Nanobody design against 3-isopropylmalate dehydratase

The target is 3-isopropylmalate dehydratase from the Terrabacteria group.

Target sequence: MILEGAAVVIRQDNIDTDVLYPGSYLNIADPEQMKPYLFEGLDPSLRDQLGRPTILVVGENFGTGSSREHVPHAMLAWGIRCVLGKSFARIFYRNCINLGLPAIVCPEAVDAAEPGVTVRIDTDTGTVHVGDATFQAVPLPSFMRDMLASGGLVDWARRRLAEAG

Starting nanobody, numbered sequentially: QVQLQESGGGLVQAGGSLRLSCAASGITISKNSVAWYRQTPGKQRERIAIITPDGKVDYVDSVKGRFTISRDDAKNTMYLQMNSLIPEDTAVYYCNLMRGEGYESDEFWGRGTQVTVSS

Modelled complex:
């Protein structure tokens, strides 16, 4: 599967979930209504770069702190196709997988990405294109490979979206 | 095994000071990002201060100028100096360490220490 979009780049490491989506709006259930709060505590102007197919490019330990499913919900609603990062907090990564938002680790691609550059990710090969440059993503964790082997990506995503629904 | 243990909490009058400590074992705090969080009943846990391996610090606005995060690398211990305390600072304070790597970076938490600020 090919994931493609314009890069939106967040260079800061250790971004916690409270700056990504404020705790005072956790009672919202409709992802479309979550969109105005994405990045609110970090940099609301980042939302000006959304609305088209997007690859969100992030640093180390993205999504630390408390579990907040509203973050990947809002990201999906904005049209973010994938989060490309140097590393992810465990709970953020698991929330992304549960909600069907691809998250890929490729530190060299993160370093190469500039705002607005086209990023293209082939999830079958792990190949990441940043403009003219090519990189190889870190292999998926074994539990992800096992899950895909048991039911395929489409079945896994359908089950996760139905359970989250 | 990795363990984080907070100490130094207690009851203090408004305007007073406390120093919290977080002693780490099984992991080196100077090579990782470490943070203080606090939680009041009925609210979400909030990160209030962080120090990175390169020594950069950051604070939430509500504690800037009153709280200071620091570490002593020789003692493998992080501190939070809390001055000019107000009743709104009453919370359980947690030590957090982030070992950043791969798809599932580890986070470690202490058990928390209660800070109560009386008026």
């Amino acid at each position: 599967m090919i994931l493609e979009g314009a890069a939106v780049v967040i260079r800061q490491d250790n971004i916690d979930t409270d700056v990504l989506y404020p705790g005072s709006y956790l009672n919202i259930a409709d992802p479309e209504q979550m969109k105005p709060y994405l990045f609110e505590g970090l940099d609301p102007s980042l939302r000006d770069q959304l609305g088209r197919p997007t690859i969100l490019v992030v640093g180390e330990n993205f999504g630390t702190g408390s579990s907040r499913e509203h973050v990947p919900h809002a990201m999906l609603a904005w049209g973010i196709r994938c989060v490309l990062g140097k590393s992810f907090a465990r709970i953020f990564y698991r929330n992304c997988i549960n909600l069907g938002l691809p998250a890929i680790v490729c530190p060299e691609a993160v370093d190469a990405a500039e705002p607005g550059v086209t990023v293209r990710i082939d999830t079958d090969t792990g190949t990441v294109h940043v403009g003219d440059a090519t990189f190889q993503a870190v292999p998926l964790p074994s539990f992800m490979r096992d899950m895909l082997a048991s039911g395929g990506l489409v079945d896994w995503a359908r089950r996760r979206l139905a359970e989250a629904g | 095994q990795v363990q984080l243990q907070e100490s130094g909490g207690g009851l203090v009058q408004a305007g007073g000071s406390l120093r919290l400590s977080c002693a780490a074992s099984g992991i080196t705090i100077s090579k990782n990002s470490v943070a203080w969080y606090r939680q009041t009943p009925g609210k979400q846990r909030e990160r209030i201060a962080i120090i990175t391996p390169d020594g950069k610090v950051d604070y939430v606005d509500s504690v800037k100028g009153r709280f200071t995060i620091s570490r002593d690398d020789a003692k493998n211990t992080m501190y939070l100096q809390m001055n000019s305390l107000i009743p709104e600072d009453t919370a359980v304070y947690y030590c957090n360490l982030m070992r950043g790597e791969g798809y599932e970076s580890d986070e470690f938490w202490g058990r928390g220490t209660q800070v109560t600020v009386s008026s």

All structures and binding effects here are computed, not measured, and may be mistaken.

Trial 1 makes Ser33Tyr + Glu107Asp in the binder. Ser33 in CDR1 hydrogen-bonds to target Asn14, while Glu107 in CDR3 rests against target Thr64 and hydrogen-bonds to the Gly65 backbone. The pair underperforms badly in silico, with no reliable placement on the target. Tyrosine may be too bulky, or aspartate too short.

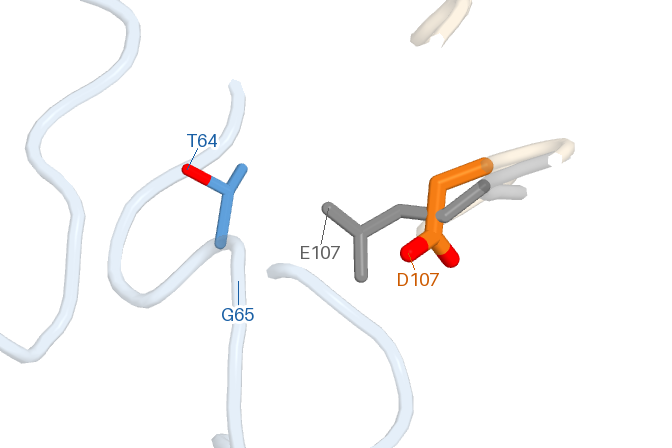
Glu107Asp overlaid on the parent pose, with the old side chain gray, the new one orange, and target Thr64 and Gly65 blue. Throughout, dashed lines are the polar contacts of just the one model drawn; the text counts only contacts that most of the models share.

Trial 2 is Gly100Thr, at a CDR3 glycine that grazes target Asn61 and Ser87. The predicted effect is strongly negative, and the binding mode becomes uncertain. The loop may not accommodate a side chain that branches close to the backbone.

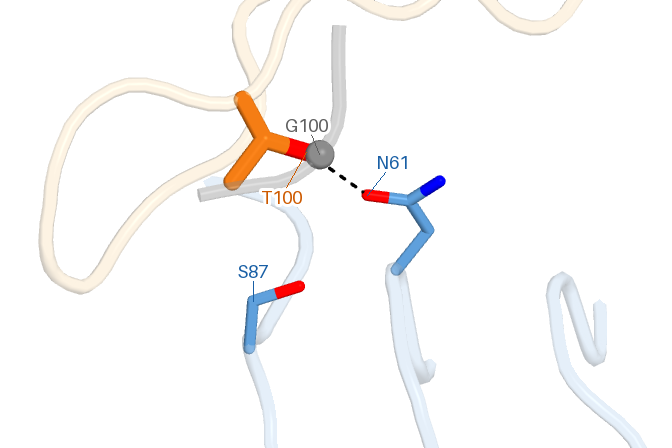
Gly100Thr beside target Asn61 and Ser87.

Trial 3, Glu107His, replaces only the glutamate that meets target Thr64 and Gly65. The calculation strongly disfavors it and finds no dependable complex. A histidine ring probably cannot reproduce the flexible glutamate's hydrogen bond to the target backbone.

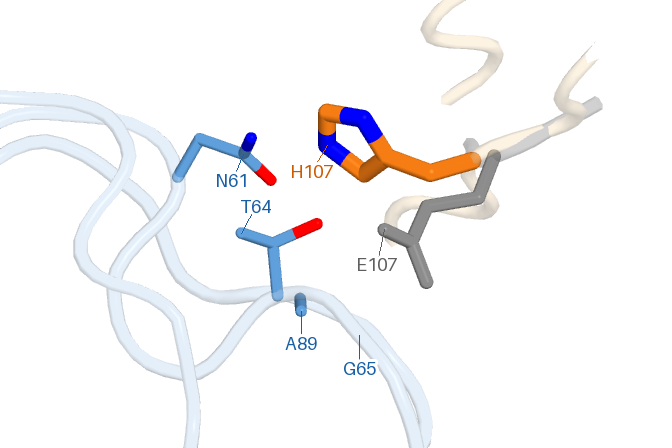
Glu107His with target Asn61, Thr64, Gly65 and Ala89.

Trial 4 combines Arg99Thr + Glu104Gln + Glu107Asn in CDR3. Arg99 brushes target Asn61, and Glu107 meets target Thr64 and Gly65. Glu104 lies against target Arg90, Tyr93 and Phe143, with salt bridges to Arg90 and Arg94. The variant underperforms by a wide margin in silico, and its position is unresolved. Lost carboxylate interactions could be responsible, though no change is isolated.

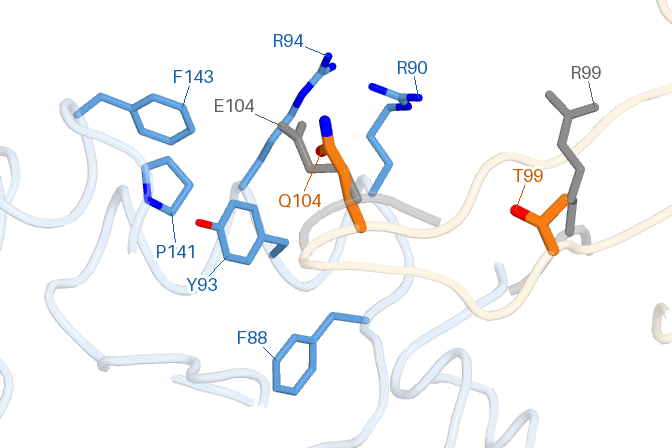
Glu104Gln and Arg99Thr, with target residues including Arg90, Tyr93 and Arg94.

Trial 5, Glu104Gln + Glu107His, replaces the glutamates facing target Arg90 and Thr64, respectively. Its predicted effect is strongly negative, leaving no trustworthy contacts. Glu107His is already damaging alone, so this says little about Gln104.

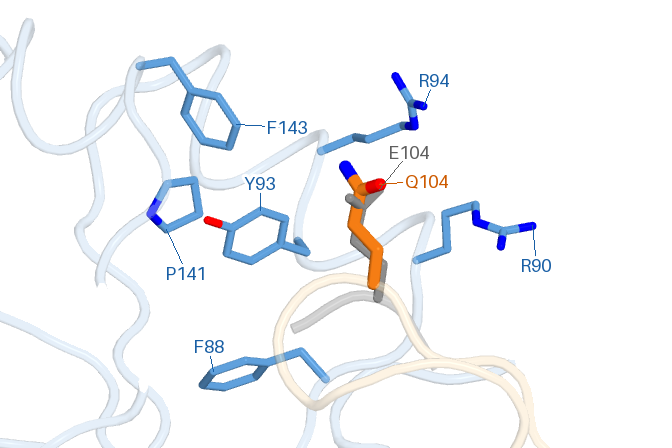
Glu104Gln near target Arg90, Tyr93, Arg94 and Phe143.

Trial 6 makes Ser33Tyr + Gly102Asn + Glu104Gln. Ser33 bonds to target Asn14, Gly102 in CDR3 shares a backbone hydrogen bond with target Phe88, and Glu104 pairs with target Arg90 and Arg94. The set is heavily disfavored by the calculation and has no clear binding mode. Crowding by tyrosine is again possible but unproven.

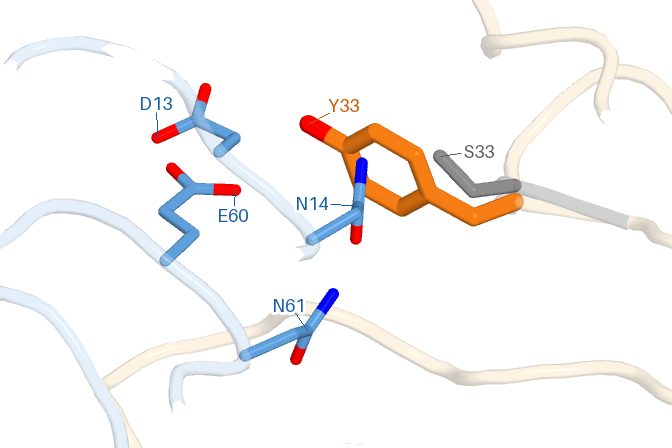
Ser33Tyr overlaid on the parent pose, near target Asp13, Asn14, Glu60 and Asn61.

Trial 7 is Ile50Leu + Glu104Phe + Ser105Asn. Ile50 in CDR2 touches target Asn14, and Glu104 lies against target Arg90 and Tyr93. Ser105 in CDR3 hydrogen-bonds to target Asn61 and Ser87 and to the backbone of Phe88 and Arg90. In silico the variant greatly underperforms and cannot be placed reliably. Disturbing the closely bonded serine is one plausible cause.

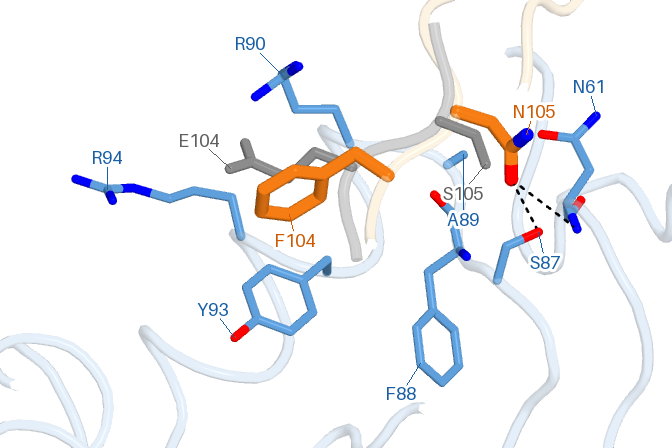
Ser105Asn and Glu104Phe with target Asn61, Ser87, Arg90 and Tyr93.

Trial 8, Gly102Ser + Ser105Trp, alters residues that both bond to the backbone of target Phe88. The predicted effect is negative, and the modelled complex is uncertain. Tryptophan is probably too large for the serine's site, although Ser102 may contribute.

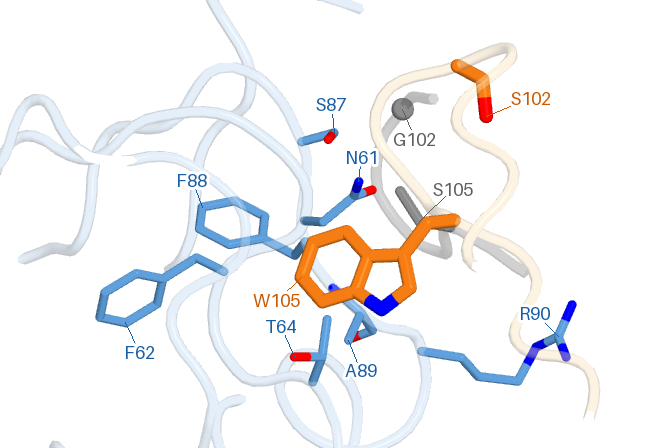
Ser105Trp and Gly102Ser overlaid on the parent pose, near target Asn61, Ser87, Phe88 and Arg90.

Trial 9 makes Ser105Gln alone, at the serine held by target Asn61, Ser87, Phe88 and Arg90. The calculation strongly disfavors it, and no convincing pose emerges. This suggests that even a polar side chain has to be short here.

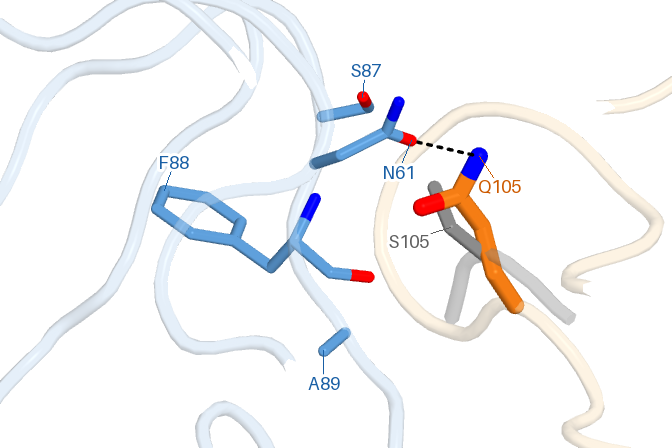
Ser105Gln with target Asn61, Ser87, Phe88 and Ala89.

Trial 10 is Gly100Lys + Glu104Ile. Gly100 skims target Asn61 and Ser87, and Glu104 forms salt bridges with target Arg90 and Arg94. The pair outperforms the parent sequence in silico and is carried forward. Lys100 forms a salt bridge with target Glu60, while Ile104 lies against target Arg90 and Tyr93. Binder Tyr103 takes over from Gly102 in bonding to the target Phe88 backbone and leaves Tyr93. Binder Gln44 and Asp106 gain packing against target Gly23 and Arg90, respectively, and binder Ser33 loses its hydrogen bond. The gain may come from the new charge pair, nonpolar packing at 104, or both.

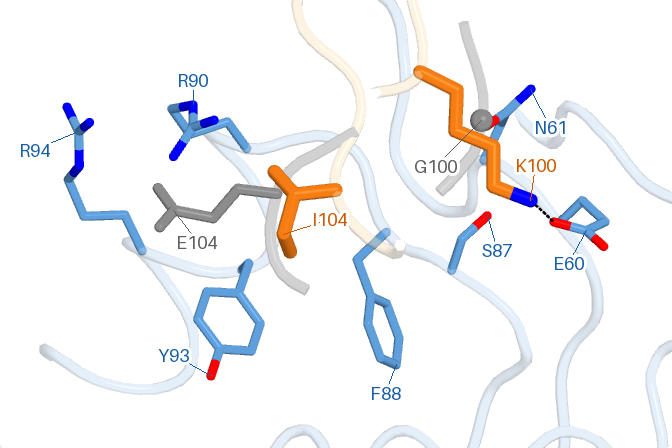
Glu104Ile and Gly100Lys with target Glu60, Arg90, Tyr93 and Arg94.

Trial 11 makes Tyr103Thr + Ile104Pro. Tyr103 covers target Val105 and Val138, and Ile104 meets target Arg90 and Tyr93. The predicted effect is large and negative. Thr103 keeps target Val105 but loses Val138 and the Phe88 backbone bond. Pro104 retains its neighbors, while binder Asp106 loses its packing against target Arg90. Threonine's shorter reach or proline's constraint on the loop could explain the drop.

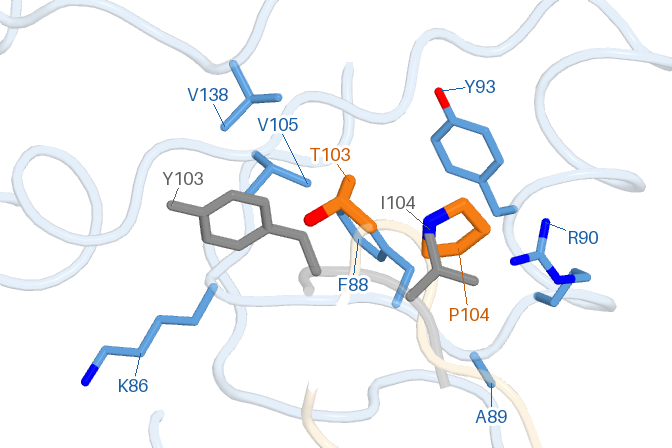
Tyr103Thr and Ile104Pro with target Phe88, Arg90, Tyr93, Val105 and Val138.

Trial 12 combines Ile50Arg + Ile104Val + Asp106Met. Ile50 touches target Asn14, Ile104 touches target Arg90 and Tyr93, and Asp106 in CDR3 forms a salt bridge with that arginine. The variant is sharply disfavored by the calculation, with no dependable placement. Removing the salt bridge or forcing arginine into position 50 may be the cause.

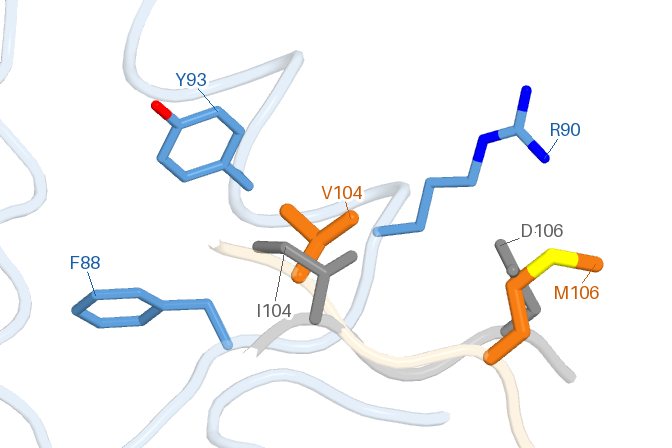
Ile104Val and Asp106Met with target Phe88, Arg90 and Tyr93.

Trial 13 is Ser105Gly, where the serine's backbone bonds to target Phe88 and Arg90. It underperforms in silico. Those bonds persist, and binder Arg47 and Met98 even gain contacts with target Thr64 and Ala89, respectively. The contacts do not explain the loss, but glycine may loosen the loop or leave a gap.

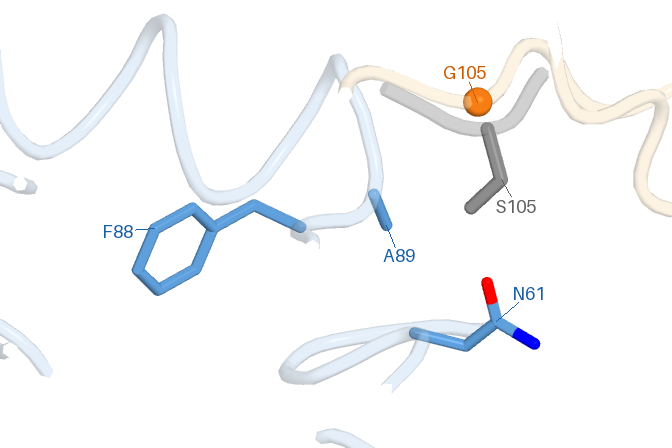
Ser105Gly beside target Asn61, Phe88 and Ala89.

Trial 14 makes Thr52Ser + Tyr103Glu + Ser105Thr. Thr52 in CDR2 grazes target Asn14, Tyr103 covers target Val105 and Val138, and Ser105 bonds to target Phe88 and Arg90. The predicted effect is about neutral, so the parent sequence stays. Ser52 remains peripheral, and Glu103 keeps its backbone bond but loses target Val138. Thr105 presses against target Asn61 and hydrogen-bonds to it and Ser87, while binder Ser33 regains its bond to target Asn14. Gains and losses may cancel.

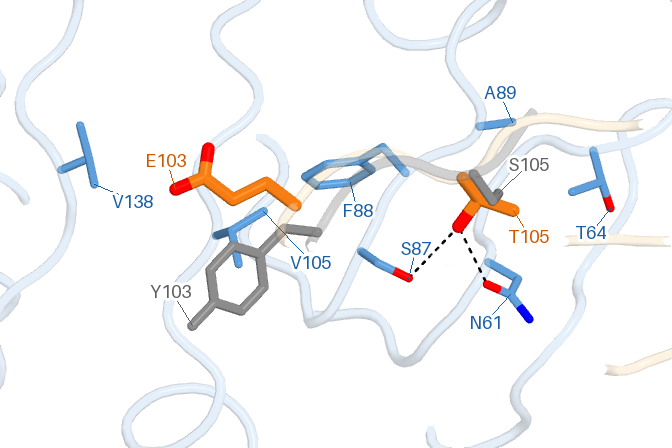
Ser105Thr and Tyr103Glu with target Asn61, Ser87, Val105 and Val138.

Trial 15 makes Ser105Thr alone, at the same serine bonded to target Phe88 and Arg90. The calculation favors it, and it joins the parent sequence. Thr105 preserves the backbone bonds and adds packing and a hydrogen bond to target Asn61. Its extra methyl probably fills a space too small for glutamine. By comparison, the other changes in trial 14 appear to carry a cost.

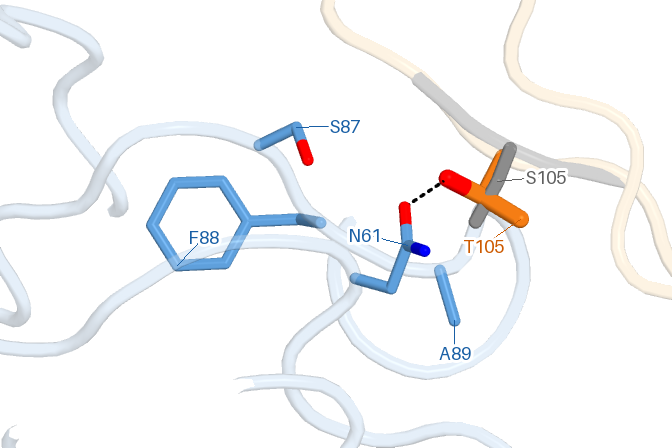
Ser105Thr with target Asn61, Ser87, Phe88 and Ala89.

Trial 16, Lys100Val, replaces the lysine paired with target Glu60. It underperforms severely in silico. Val100 makes no lasting contact and the binder shifts. Its Glu101 pairs with target Arg90, but framework Tyr37, Gln44 and Arg47 lose contacts with target Gly65, Gly23 and Asn14, respectively. The lysine's salt bridge likely helps orient the binder, and valine's branching may also hurt, as suspected for threonine here.

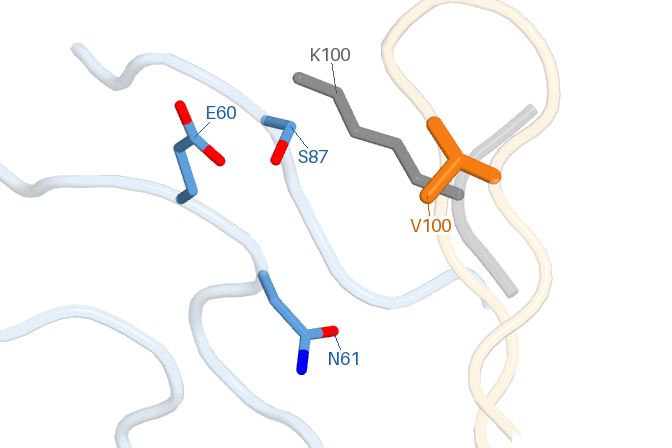
Lys100Val near target Glu60, Asn61 and Ser87.

Trial 17 is Ser33Val + Val34Met + Ile104Leu. Ser33 now only brushes target Asn14 and Asn61, its CDR1 neighbor Val34 has no persistent target contact, and Ile104 meets target Arg90 and Tyr93. The predicted effect is positive, and all three changes are kept. Val33 settles against target Asn14, Met34 stays off the interface, and Leu104 keeps the same partners. Closer packing at 33 or a better shape at 104 may help, but the contributions cannot be separated.

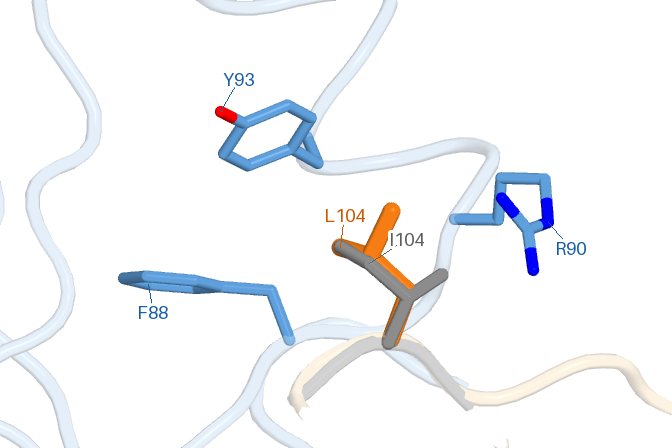
Ile104Leu with target Phe88, Arg90 and Tyr93.

The best design carries Ser33Val + Val34Met + Gly100Lys + Glu104Leu + Ser105Thr. It far outperforms the start in silico, and its interface is confidently predicted.

Final sequence: QVQLQESGGGLVQAGGSLRLSCAASGITISKNVMAWYRQTPGKQRERIAIITPDGKVDYVDSVKGRFTISRDDAKNTMYLQMNSLIPEDTAVYYCNLMRKEGYLTDEFWGRGTQVTVSS

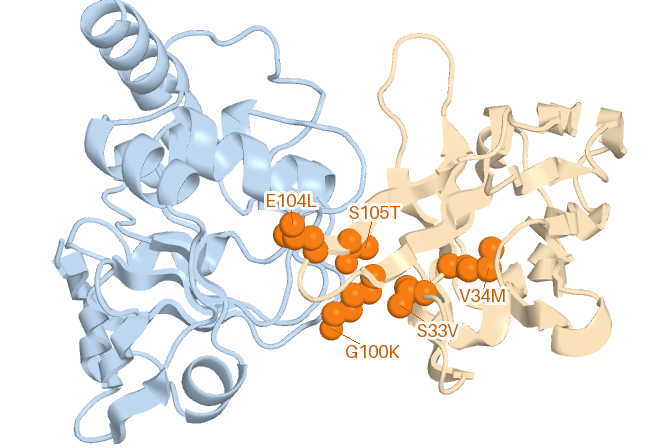
The final complex, with the target pale blue, the binder pale orange and side chains that differ from the start as orange spheres.

The predictions favor a CDR3 whose backbone pairs with target Phe88 and Arg90. Along that loop they favor lysine at 100 for target Glu60, tyrosine at 103 over target Val105 and Val138, and a small hydroxyl side chain at 105, preferably threonine, for target Asn61. An aliphatic residue at 104 suits target Arg90 and Tyr93, so the original salt bridges there appear dispensable. The favored design keeps aspartate at 106 for target Arg90 and glutamate at 107 for target Thr64 and Gly65.

Around these, binder Val33, Arg47 and Ile50 meet target Asn14, and binder Met98 meets target Thr64. Framework Tyr37 and Trp109 cover target Gly65, while framework Gln44 reaches target Gly23 and Leu26.

The calculations argue against threonine or valine at binder position 100, glycine or glutamine at 105, and histidine at 107. Tyrosine at 33, proline at 104, tryptophan at 105 and loss of the acid at 106 are also suspect, though each appears only alongside other changes.